The target was dual specificity protein phosphatase 23 from Pterygota (the winged insects), possibly a single domain of the full protein.

Target sequence: MRKTQKSASYSPYLMDSGTACYPPWNFSWVVPGQLAAMAWPQTVENLNYIVSQGIKHLITLSPEKRPPINECPDLLWTQIPVREFEAPSVAQISKFIDICQRSRIKNEAVGVHCRMGRGRTGVMAACYLACFCDQSPERAIINVRLMRPGSLETYEQEKAVISYYDTLRRM

Its binding site consisted mostly of loops, with a few helical residues, and mixed aromatic side chains with charges of both signs. The binder was a helical minibinder of 81 residues that faced the site mainly through its second and third helices.

Starting binder: NRRRLEDILRRLREMRRMLESIPTSHDNERLIESLFYYIDDLERAARQAASRNNEAAFYFIEDEIDRLMRAIRKLQRKQSQ

This is the structural model for those sequences.
Amino acid sequence: MRKTQKSASYSPYLMDSGTACYPPWNFSWVVPGQLAAMAWPQTVENLNYIVSQGIKHLITLSPEKRPPINECPDLLWTQIPVREFEAPSVAQISKFIDICQRSRIKNEAVGVHCRMGRGRTGVMAACYLACFCDQSPERAIINVRLMRPGSLETYEQEKAVISYYDTLRRM
Amino acid sequence: NRRRLEDILRRLREMRRMLESIPTSHDNERLIESLFYYIDDLERAARQAASRNNEAAFYFIEDEIDRLMRAIRKLQRKQSQ
Repeated sequence: MRKTQKSASYSPYLMDSGTACYPPWNFSWVVPGQLAAMAWPQTVENLNYIVSQGIKHLITLSPEKRPPINECPDLLWTQIPVREFEAPSVAQISKFIDICQRSRIKNEAVGVHCRMGRGRTGVMAACYLACFCDQSPERAIINVRLMRPGSLETYEQEKAVISYYDTLRRM
Repeated sequence: NRRRLEDILRRLREMRRMLESIPTSHDNERLIESLFYYIDDLERAARQAASRNNEAAFYFIEDEIDRLMRAIRKLQRKQSQ
């Protein structure tokens, strides 16, 4: 069996002097060509890598860690701040999903991150799968954890996925 | 950088031992699992930082270790209640 489940989280940086790009820590596709998840992009080279992957819009969930976005003007950037180890609210999830919907219409990929790309990011990834990939919230959580081990760090984060989906179905 | 890497690896081993000592429950199993993955990521990053002589990466990793140690100690205190 191939070890492709989370190649970015187990792969070292590309170590080539003079290379203008290399992936952020914990980078992987949740849905190839549509949604990528990653740890906080620390360098302009991380942002160059994100752009090289076809990602047009980066969403930052971490108020405590901001990527150097001013050095990468070709990348659209939105911050939806969620405190570490907390769950996004329904409104915050809705904002993320709205951005993803607009990007899907354009056939453009979105990137999402928090500090390490597991907890807060995992909630958004599971909501993406539930909204756009015909998965129940329970299945989406399972699949995100399989793709990105350690995702959804708390029970409150799990509940946020379910709560968002329940709200959506009431509409 | 070799000495700094060795110190980081020692702290990561200590954190793993602390996590292994915490009885798993419904309330903490996901957080414990996530913390093991964080430790694995930091070890990989530390080894890469040492090979690149990357001082900024070392500072980030050391800060993350401090934050994770606090989370692990909080879990230990809940166990002793």

All structures and binding changes described here were computed predictions, not observations. Each design was built on and compared with the baseline, meaning the best design up to that point.

## Design 1: D41E

Where D41E was made, the binder's predicted affinity fell. Asp41, in binder helix 2, had formed a salt bridge with target Arg118, and the variant could not be placed confidently on the target. Glutamate keeps the charge but is a methylene longer, so reach probably mattered here. The baseline stayed.

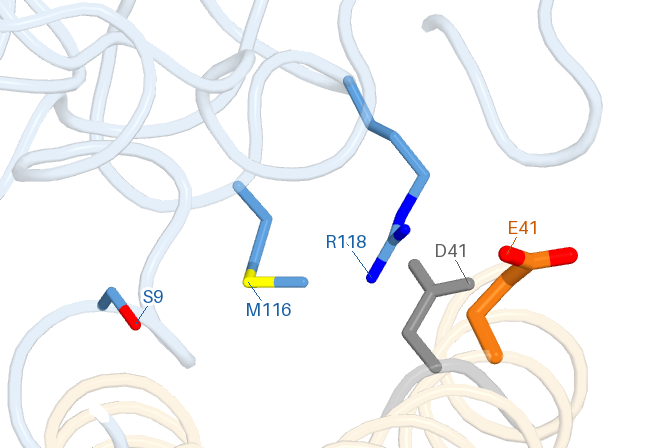
D41E beside target Ser9, Met116 and Arg118, with the old side chain gray, the new one orange and target residues blue. These views use one predicted model apiece and draw its polar contacts as dashes; the text counts only contacts that most of the models share.

## Design 2: R44E

When R44E was introduced, the computed verdict for binding was essentially no change. Arg44 in helix 2 had rested against target Tyr10, whereas glutamate found no lasting partner. The pose shifted, and binder Tyr37 and Arg52 lost their packing against target Arg118 and Tyr13, respectively. These contacts seemed to contribute little, and the change was not kept.

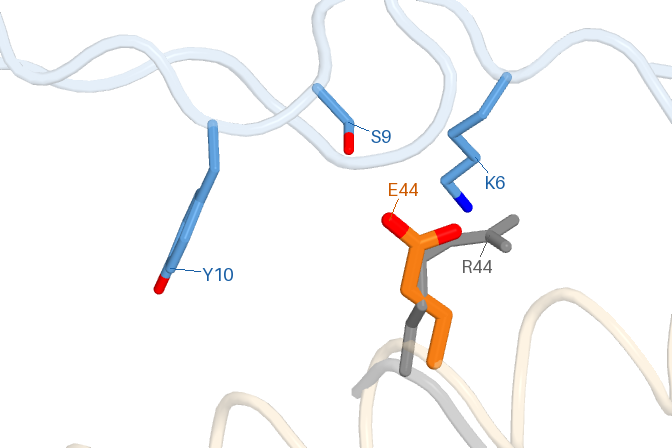
R44E with target Lys6, Ser9 and Tyr10.

## Design 3: Y38D

With Y38D engineered into the binder, the target was predicted to find it a far tighter partner. Tyr38 in helix 2 had lain against target Met116, Arg118 and Glu153, hydrogen bonding to the last. Aspartate kept the Met116 contact and formed a salt bridge with Arg118.

The pose shifted, giving binder Tyr37 a backbone hydrogen bond to Arg118 while binder Arg52 left target Tyr13. A compact carboxylate apparently suited this arginine better than a bulky ring did. Y38D became the baseline.

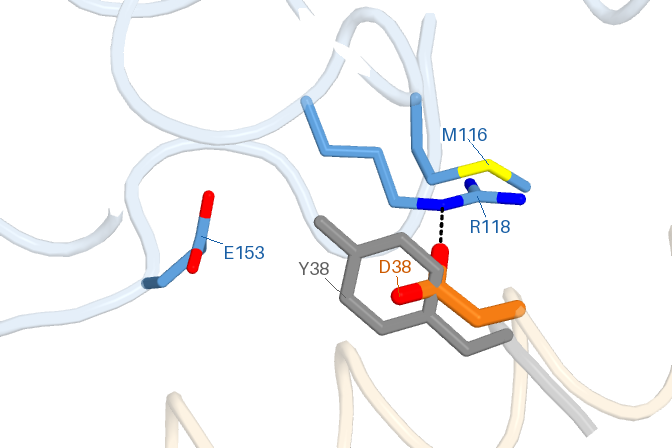
Y38D with target Met116, Arg118 and Glu153.

## Design 4: E33A

The E33A variant engaged the target less strongly than the baseline in the model and was dropped. Glu33 in helix 2 had only grazed target Gly150, and alanine made no stable contact. Binder Ser34 gained a hydrogen bond to target Glu153, but binder His26 left target Tyr155 and binder Asp63 lost its salt bridge to target Arg115. The cost may therefore have been indirect.

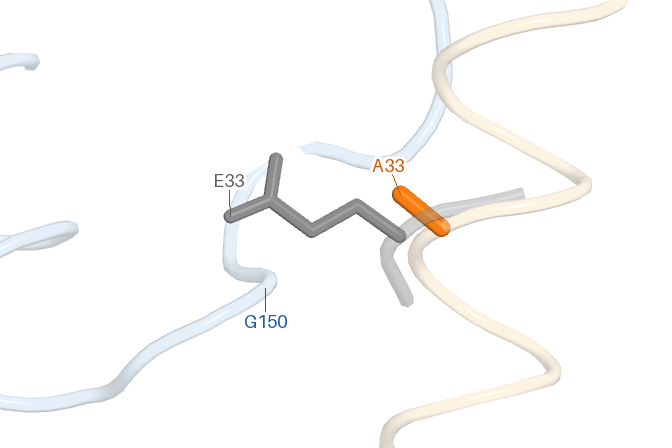
E33A with target Gly150.

## Design 5: S34M+R52M+E64K+R67S

Predicted affinity following S34M+R52M+E64K+R67S turned out far lower, and no reliable pose emerged. Binder Ser34 had touched target Glu153, while Arg52 had no regular partner. In helix 3, Glu64 and Arg67 had formed salt bridges with target Arg115 and Glu84, respectively. Placing lysine beside Arg115 was a plausible source of repulsion, but the changes were not tested separately. None was kept.

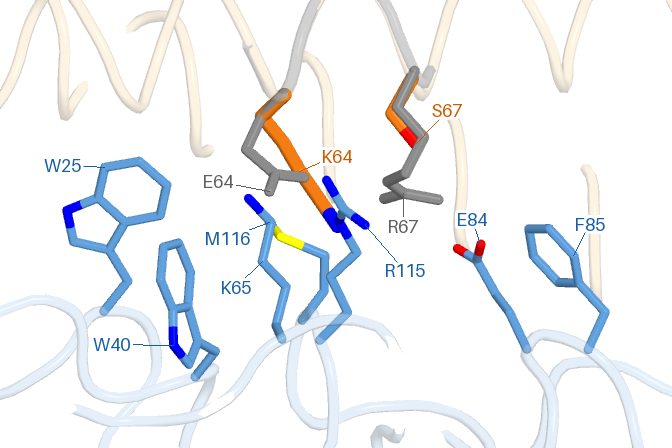
E64K+R67S laid onto the baseline's pose, with target Trp25, Trp40, Lys65, Glu84, Phe85, Arg115 and Met116.

## Design 6: A71R

Where A71R was made, modelled affinity declined. Ala71 in helix 3 had no persistent contact, and arginine reached target Phe85, but binder His26 lost its contact with target Tyr155. Although arginine can interact favorably with aromatic rings, the added contact brought no net benefit. Alanine stayed.

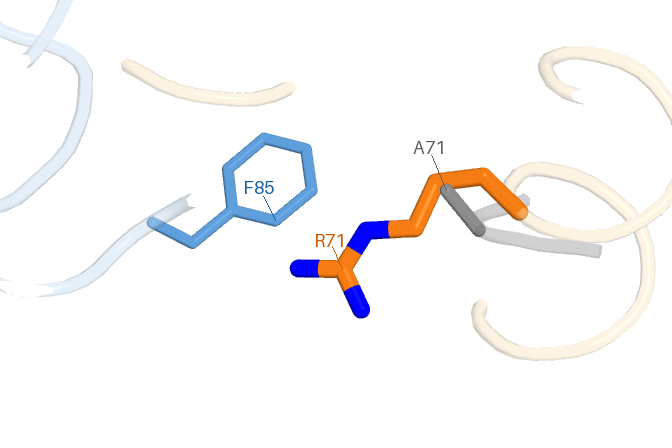
A71R with target Phe85.

## Design 7: R30Q+S34A+R52F+E64N

When R30Q+S34A+R52F+E64N was introduced, the predicted verdict was severe impairment. The model could not settle on a pose. The changes removed the salt bridges from binder Arg30 to target Glu158 and from binder Glu64 to target Arg115, and also replaced Ser34 beside target Glu153 and the unengaged Arg52. The lost charge pairs may have contributed, but no single cause could be identified. The baseline stayed.

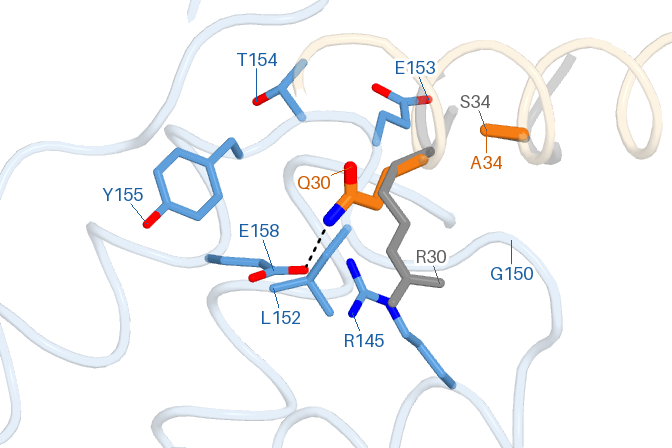
R30Q+S34A with target Arg145, Gly150, Leu152, Glu153, Thr154, Tyr155 and Glu158.

## Design 8: S34P+L42Y+A45K+E64Y

With S34P+L42Y+A45K+E64Y, the target was expected to find the binder a much looser partner. No dependable pose was found, and the design was discarded. Proline at 34 could have distorted helix 2, while larger replacements for Leu42 and Ala45 could have crowded target Trp25, which both had touched. Tyrosine at 64 also removed the charge that paired with target Arg115.

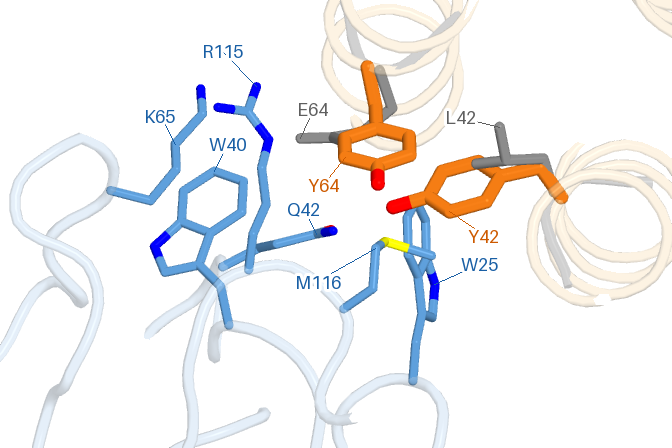
E64Y+L42Y laid onto the baseline's pose, with target Trp25, Trp40, Gln42, Lys65, Arg115 and Met116.

## Design 9: R30H

The R30H variant was predicted to engage the target more strongly than the baseline. Arg30 in helix 2 had paired with target Glu158, but it also sat close to the positive charge of target Arg145. Histidine gave up the salt bridge and retained packing against Arg145 and Glu153, while binder Ser34 gained contact with target Gly150. The mostly neutral ring probably eased repulsion while still filling the space. R30H joined Y38D in the baseline.

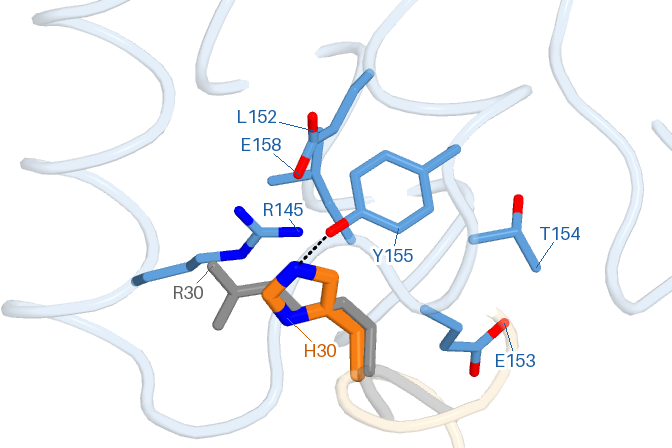
R30H with target Arg145, Leu152, Glu153, Thr154, Tyr155 and Glu158.

## Design 10: D41Y+L42M+D63S+R67A

Computed affinity following D41Y+L42M+D63S+R67A turned out much lower, with no trustworthy pose. Binder Asp41 had paired with target Arg118, Asp63 with target Lys65 and Arg115, and Arg67 with target Glu84. All these binder charges vanished together, and Leu42 against target Trp25 changed too, so their separate costs were unknown. Nothing was carried forward.

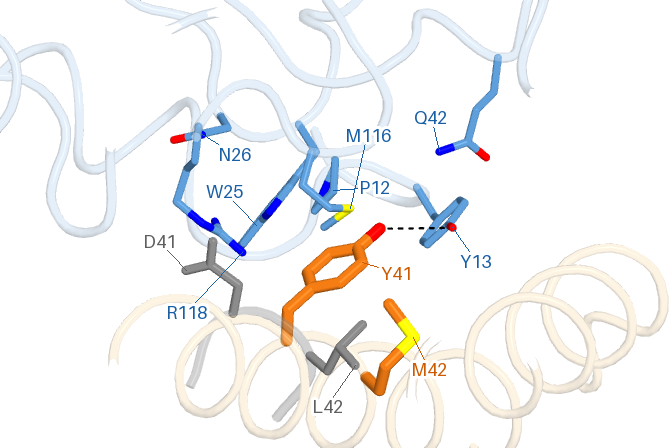
D41Y+L42M with target Pro12, Tyr13, Trp25, Asn26, Gln42, Met116 and Arg118.

## Design 11: L31V+R52A+F60V+R67L

Where L31V+R52A+F60V+R67L was made, predicted affinity dropped steeply. Binder Val31 kept the backbone hydrogen bond to target Glu153 but lost leucine's contact with Phe85. Val60 still met target Trp40 and Gln42, with a smaller side chain than phenylalanine. Leu67 gave up the Glu84 salt bridge and only brushed target Lys65, and Ala52 skimmed target Pro12.

Elsewhere, binder Ser34 exchanged target Gly150 for a hydrogen bond to Glu153, and binder Glu64 took over target Lys65 from Asp63. Thinner packing and lost charge pairing may have shared the cost. The baseline stayed.

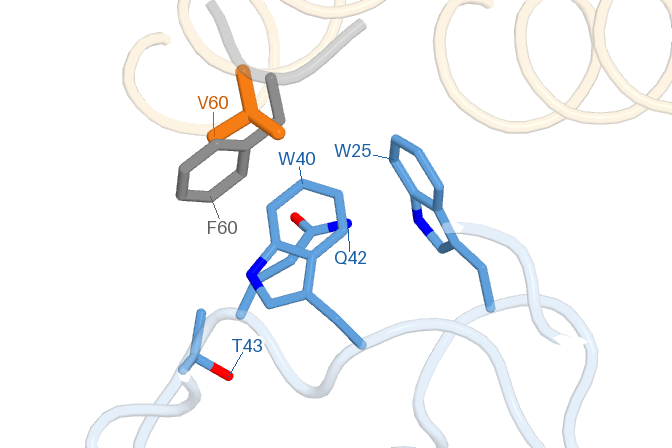
F60V with target Trp25, Trp40, Gln42 and Thr43.

## Design 12: Y37G

When Y37G was introduced, the modelled verdict was major impairment, and the binder's placement became uncertain. Tyr37 had lain against target Arg118, Pro149 and Gly150, with a backbone hydrogen bond to Arg118. Glycine removed the ring and tends to destabilize helices, and either effect could have explained the result. Tyrosine stayed.

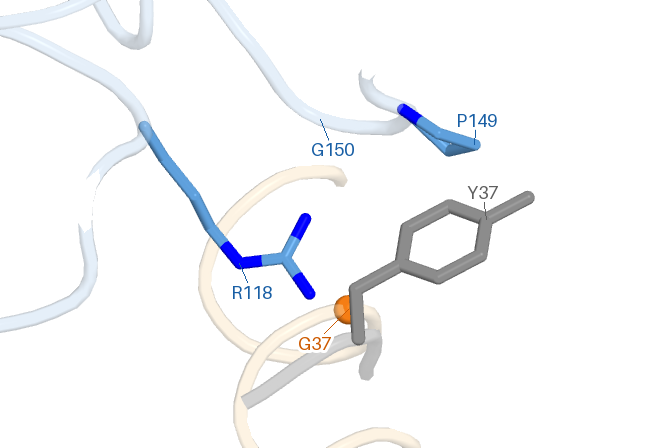
Y37G with target Arg118, Pro149 and Gly150.

## Design 13: D38L

With D38L engineered in, the target was predicted to find the binder a far looser partner. No convincing pose remained. Leucine might have packed against target Met116, but it could not replace aspartate's salt bridge to Arg118. Aspartate, which was retained, had now outperformed both tyrosine and leucine, suggesting that charge mattered more here than hydrophobic surface.

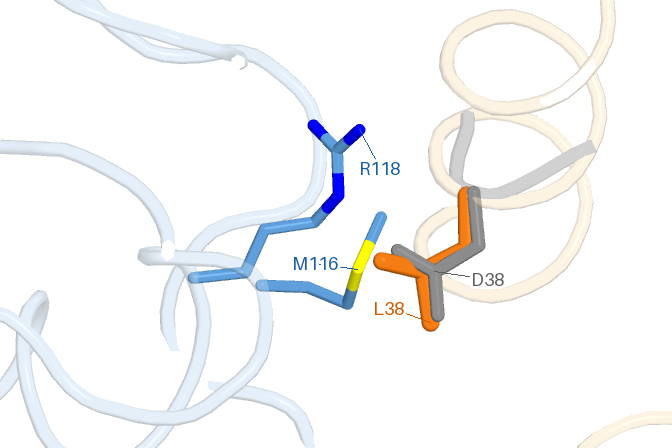
D38L laid onto the baseline's pose, with target Met116 and Arg118.

## Design 14: D63A

The D63A variant engaged the target far less strongly than the baseline in the prediction. Asp63 in helix 3 had bridged to target Lys65 and Arg115, and alanine held neither. Because the change was made alone, it pointed to the value of an acid at this basic patch. Aspartate stayed.

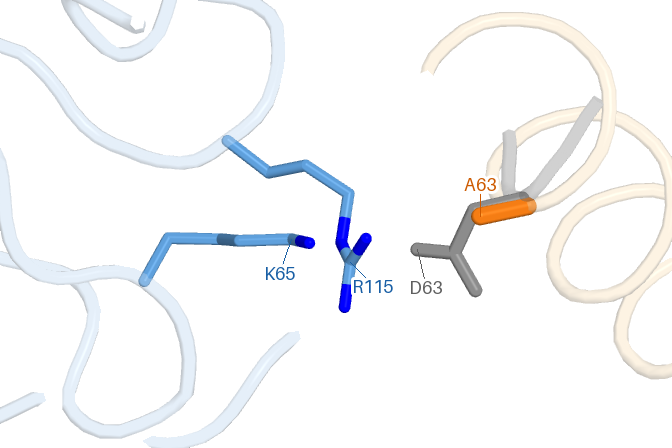
D63A with target Lys65 and Arg115.

## Design 15: S51A+N54D+A56K+A57V

Predicted affinity following S51A+N54D+A56K+A57V turned out higher. In the loop between binder helices 2 and 3, Asp54 hydrogen bonded to target Tyr22, which asparagine had only grazed. Where the alanines had lacked steady contacts, Lys56 rested against target Thr43 and Val57 lightly touched Tyr22, Trp25, Gln42 and Thr43. Position 51 stayed out of contact.

Binder Arg52 also reached target Tyr22, and Glu64 gained target Trp40 and Lys65, although Asp63 lost its bridge to target Arg115 and Ser34 its hydrogen bond to target Gly150. The broader interface may have explained the gain, but no change could be credited alone. All four entered the baseline.

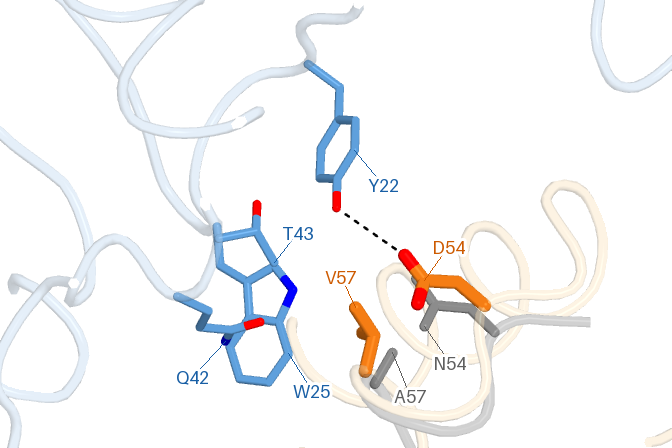
N54D+A57V with target Tyr22, Trp25, Gln42 and Thr43.

## Design 16: R52W+K56Y+D63G+R67F

Where R52W+K56Y+D63G+R67F was made, computed affinity fell sharply. Binder Trp52 lost arginine's contact with target Tyr22, and Asp54 lost its hydrogen bond there, while Tyr56 kept contact with target Thr43. Gly63 gave up the salt bridge to target Lys65. Phe67 lay against target Glu84, Phe85 and Arg115 but could not form a salt bridge. The added aromatic surface apparently failed to offset these losses, and the baseline stayed.

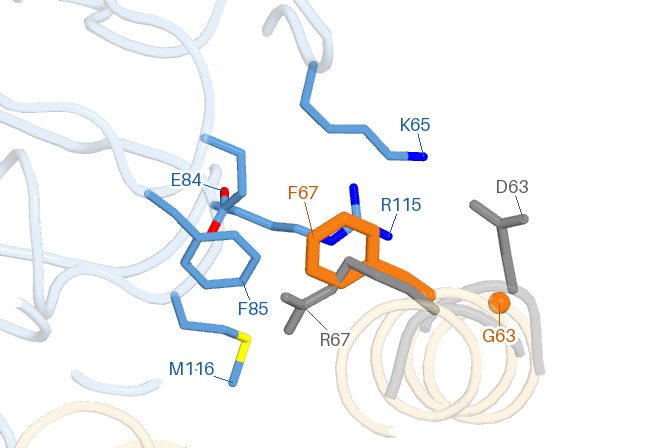
R67F+D63G with target Lys65, Glu84, Phe85, Arg115 and Met116.

## Design 17: H30N+Y37V+A51Y+R67D

When H30N+Y37V+A51Y+R67D was introduced, the predicted verdict was heavy impairment, without a well-defined pose. The changes removed binder His30, by then hydrogen bonded to target Glu158, and the Tyr37 ring beside target Arg118. They also added bulk at the unengaged position 51 and put an acid at 67, where arginine had paired with target Glu84. Lost packing and charge repulsion were both plausible causes. None of the changes was kept.

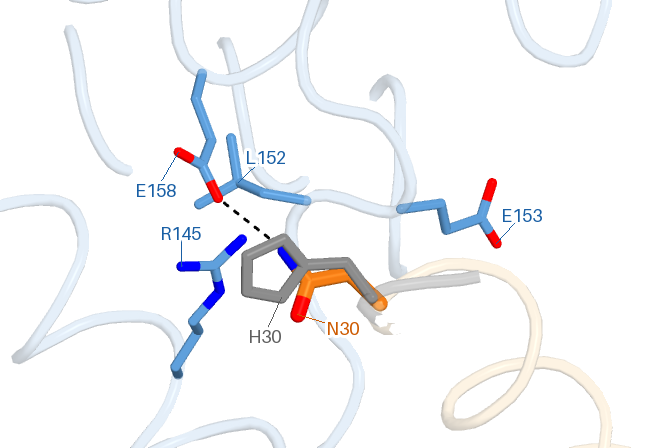
H30N with target Arg145, Leu152, Glu153 and Glu158.

## The resulting binder

Design 15 was the best overall, carrying R30H+Y38D+S51A+N54D+A56K+A57V. It had a confidently modelled interface and was predicted to bind far better than the starting binder.

Final binder: NRRRLEDILRRLREMRRMLESIPTSHDNEHLIESLFYDIDDLERAARQAAARNDEKVFYFIEDEIDRLMRAIRKLQRKQSQ

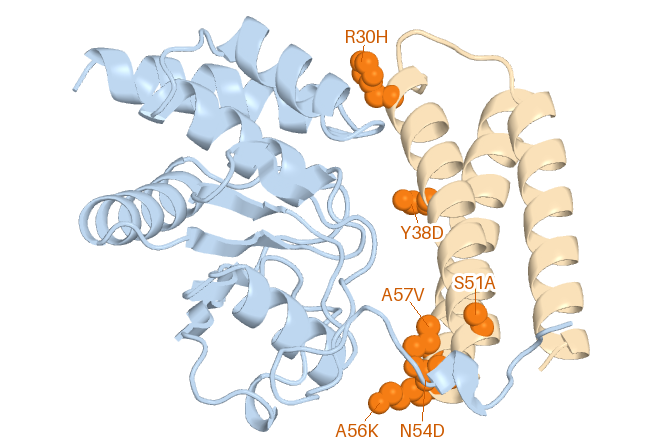
The final complex, with the target pale blue, the binder pale orange and side chains that differ from the start as orange spheres.

## What the target wanted

The predictions favored short acids facing the target's basic residues: binder Asp38 and Asp41 at Arg118, and Asp63 at the Lys65 and Arg115 patch. They also favored the Tyr37 ring against target Arg118, Pro149 and Gly150, and histidine over arginine at binder position 30, beside target Arg145. Single changes supported each of these preferences.

Evidence elsewhere came only from grouped changes and modelled contacts. It favored keeping binder Glu64 by target Lys65 and Arg115, and Arg67 by target Glu84. It also favored nonpolar packing from binder Leu31 on target Phe85, from Leu42, Ala45 and Ile61 on Trp25, and from Phe60 on Trp40. The set containing Asp54, Lys56 and Val57 extended the interface toward target Tyr22 and Thr43.

The predictions argued against tyrosine or leucine at binder position 38, a longer acid at 41, glycine at 37 and loss of charge at 63. They also disfavored alanine at 33 and arginine at 71, for reasons the contacts left unclear.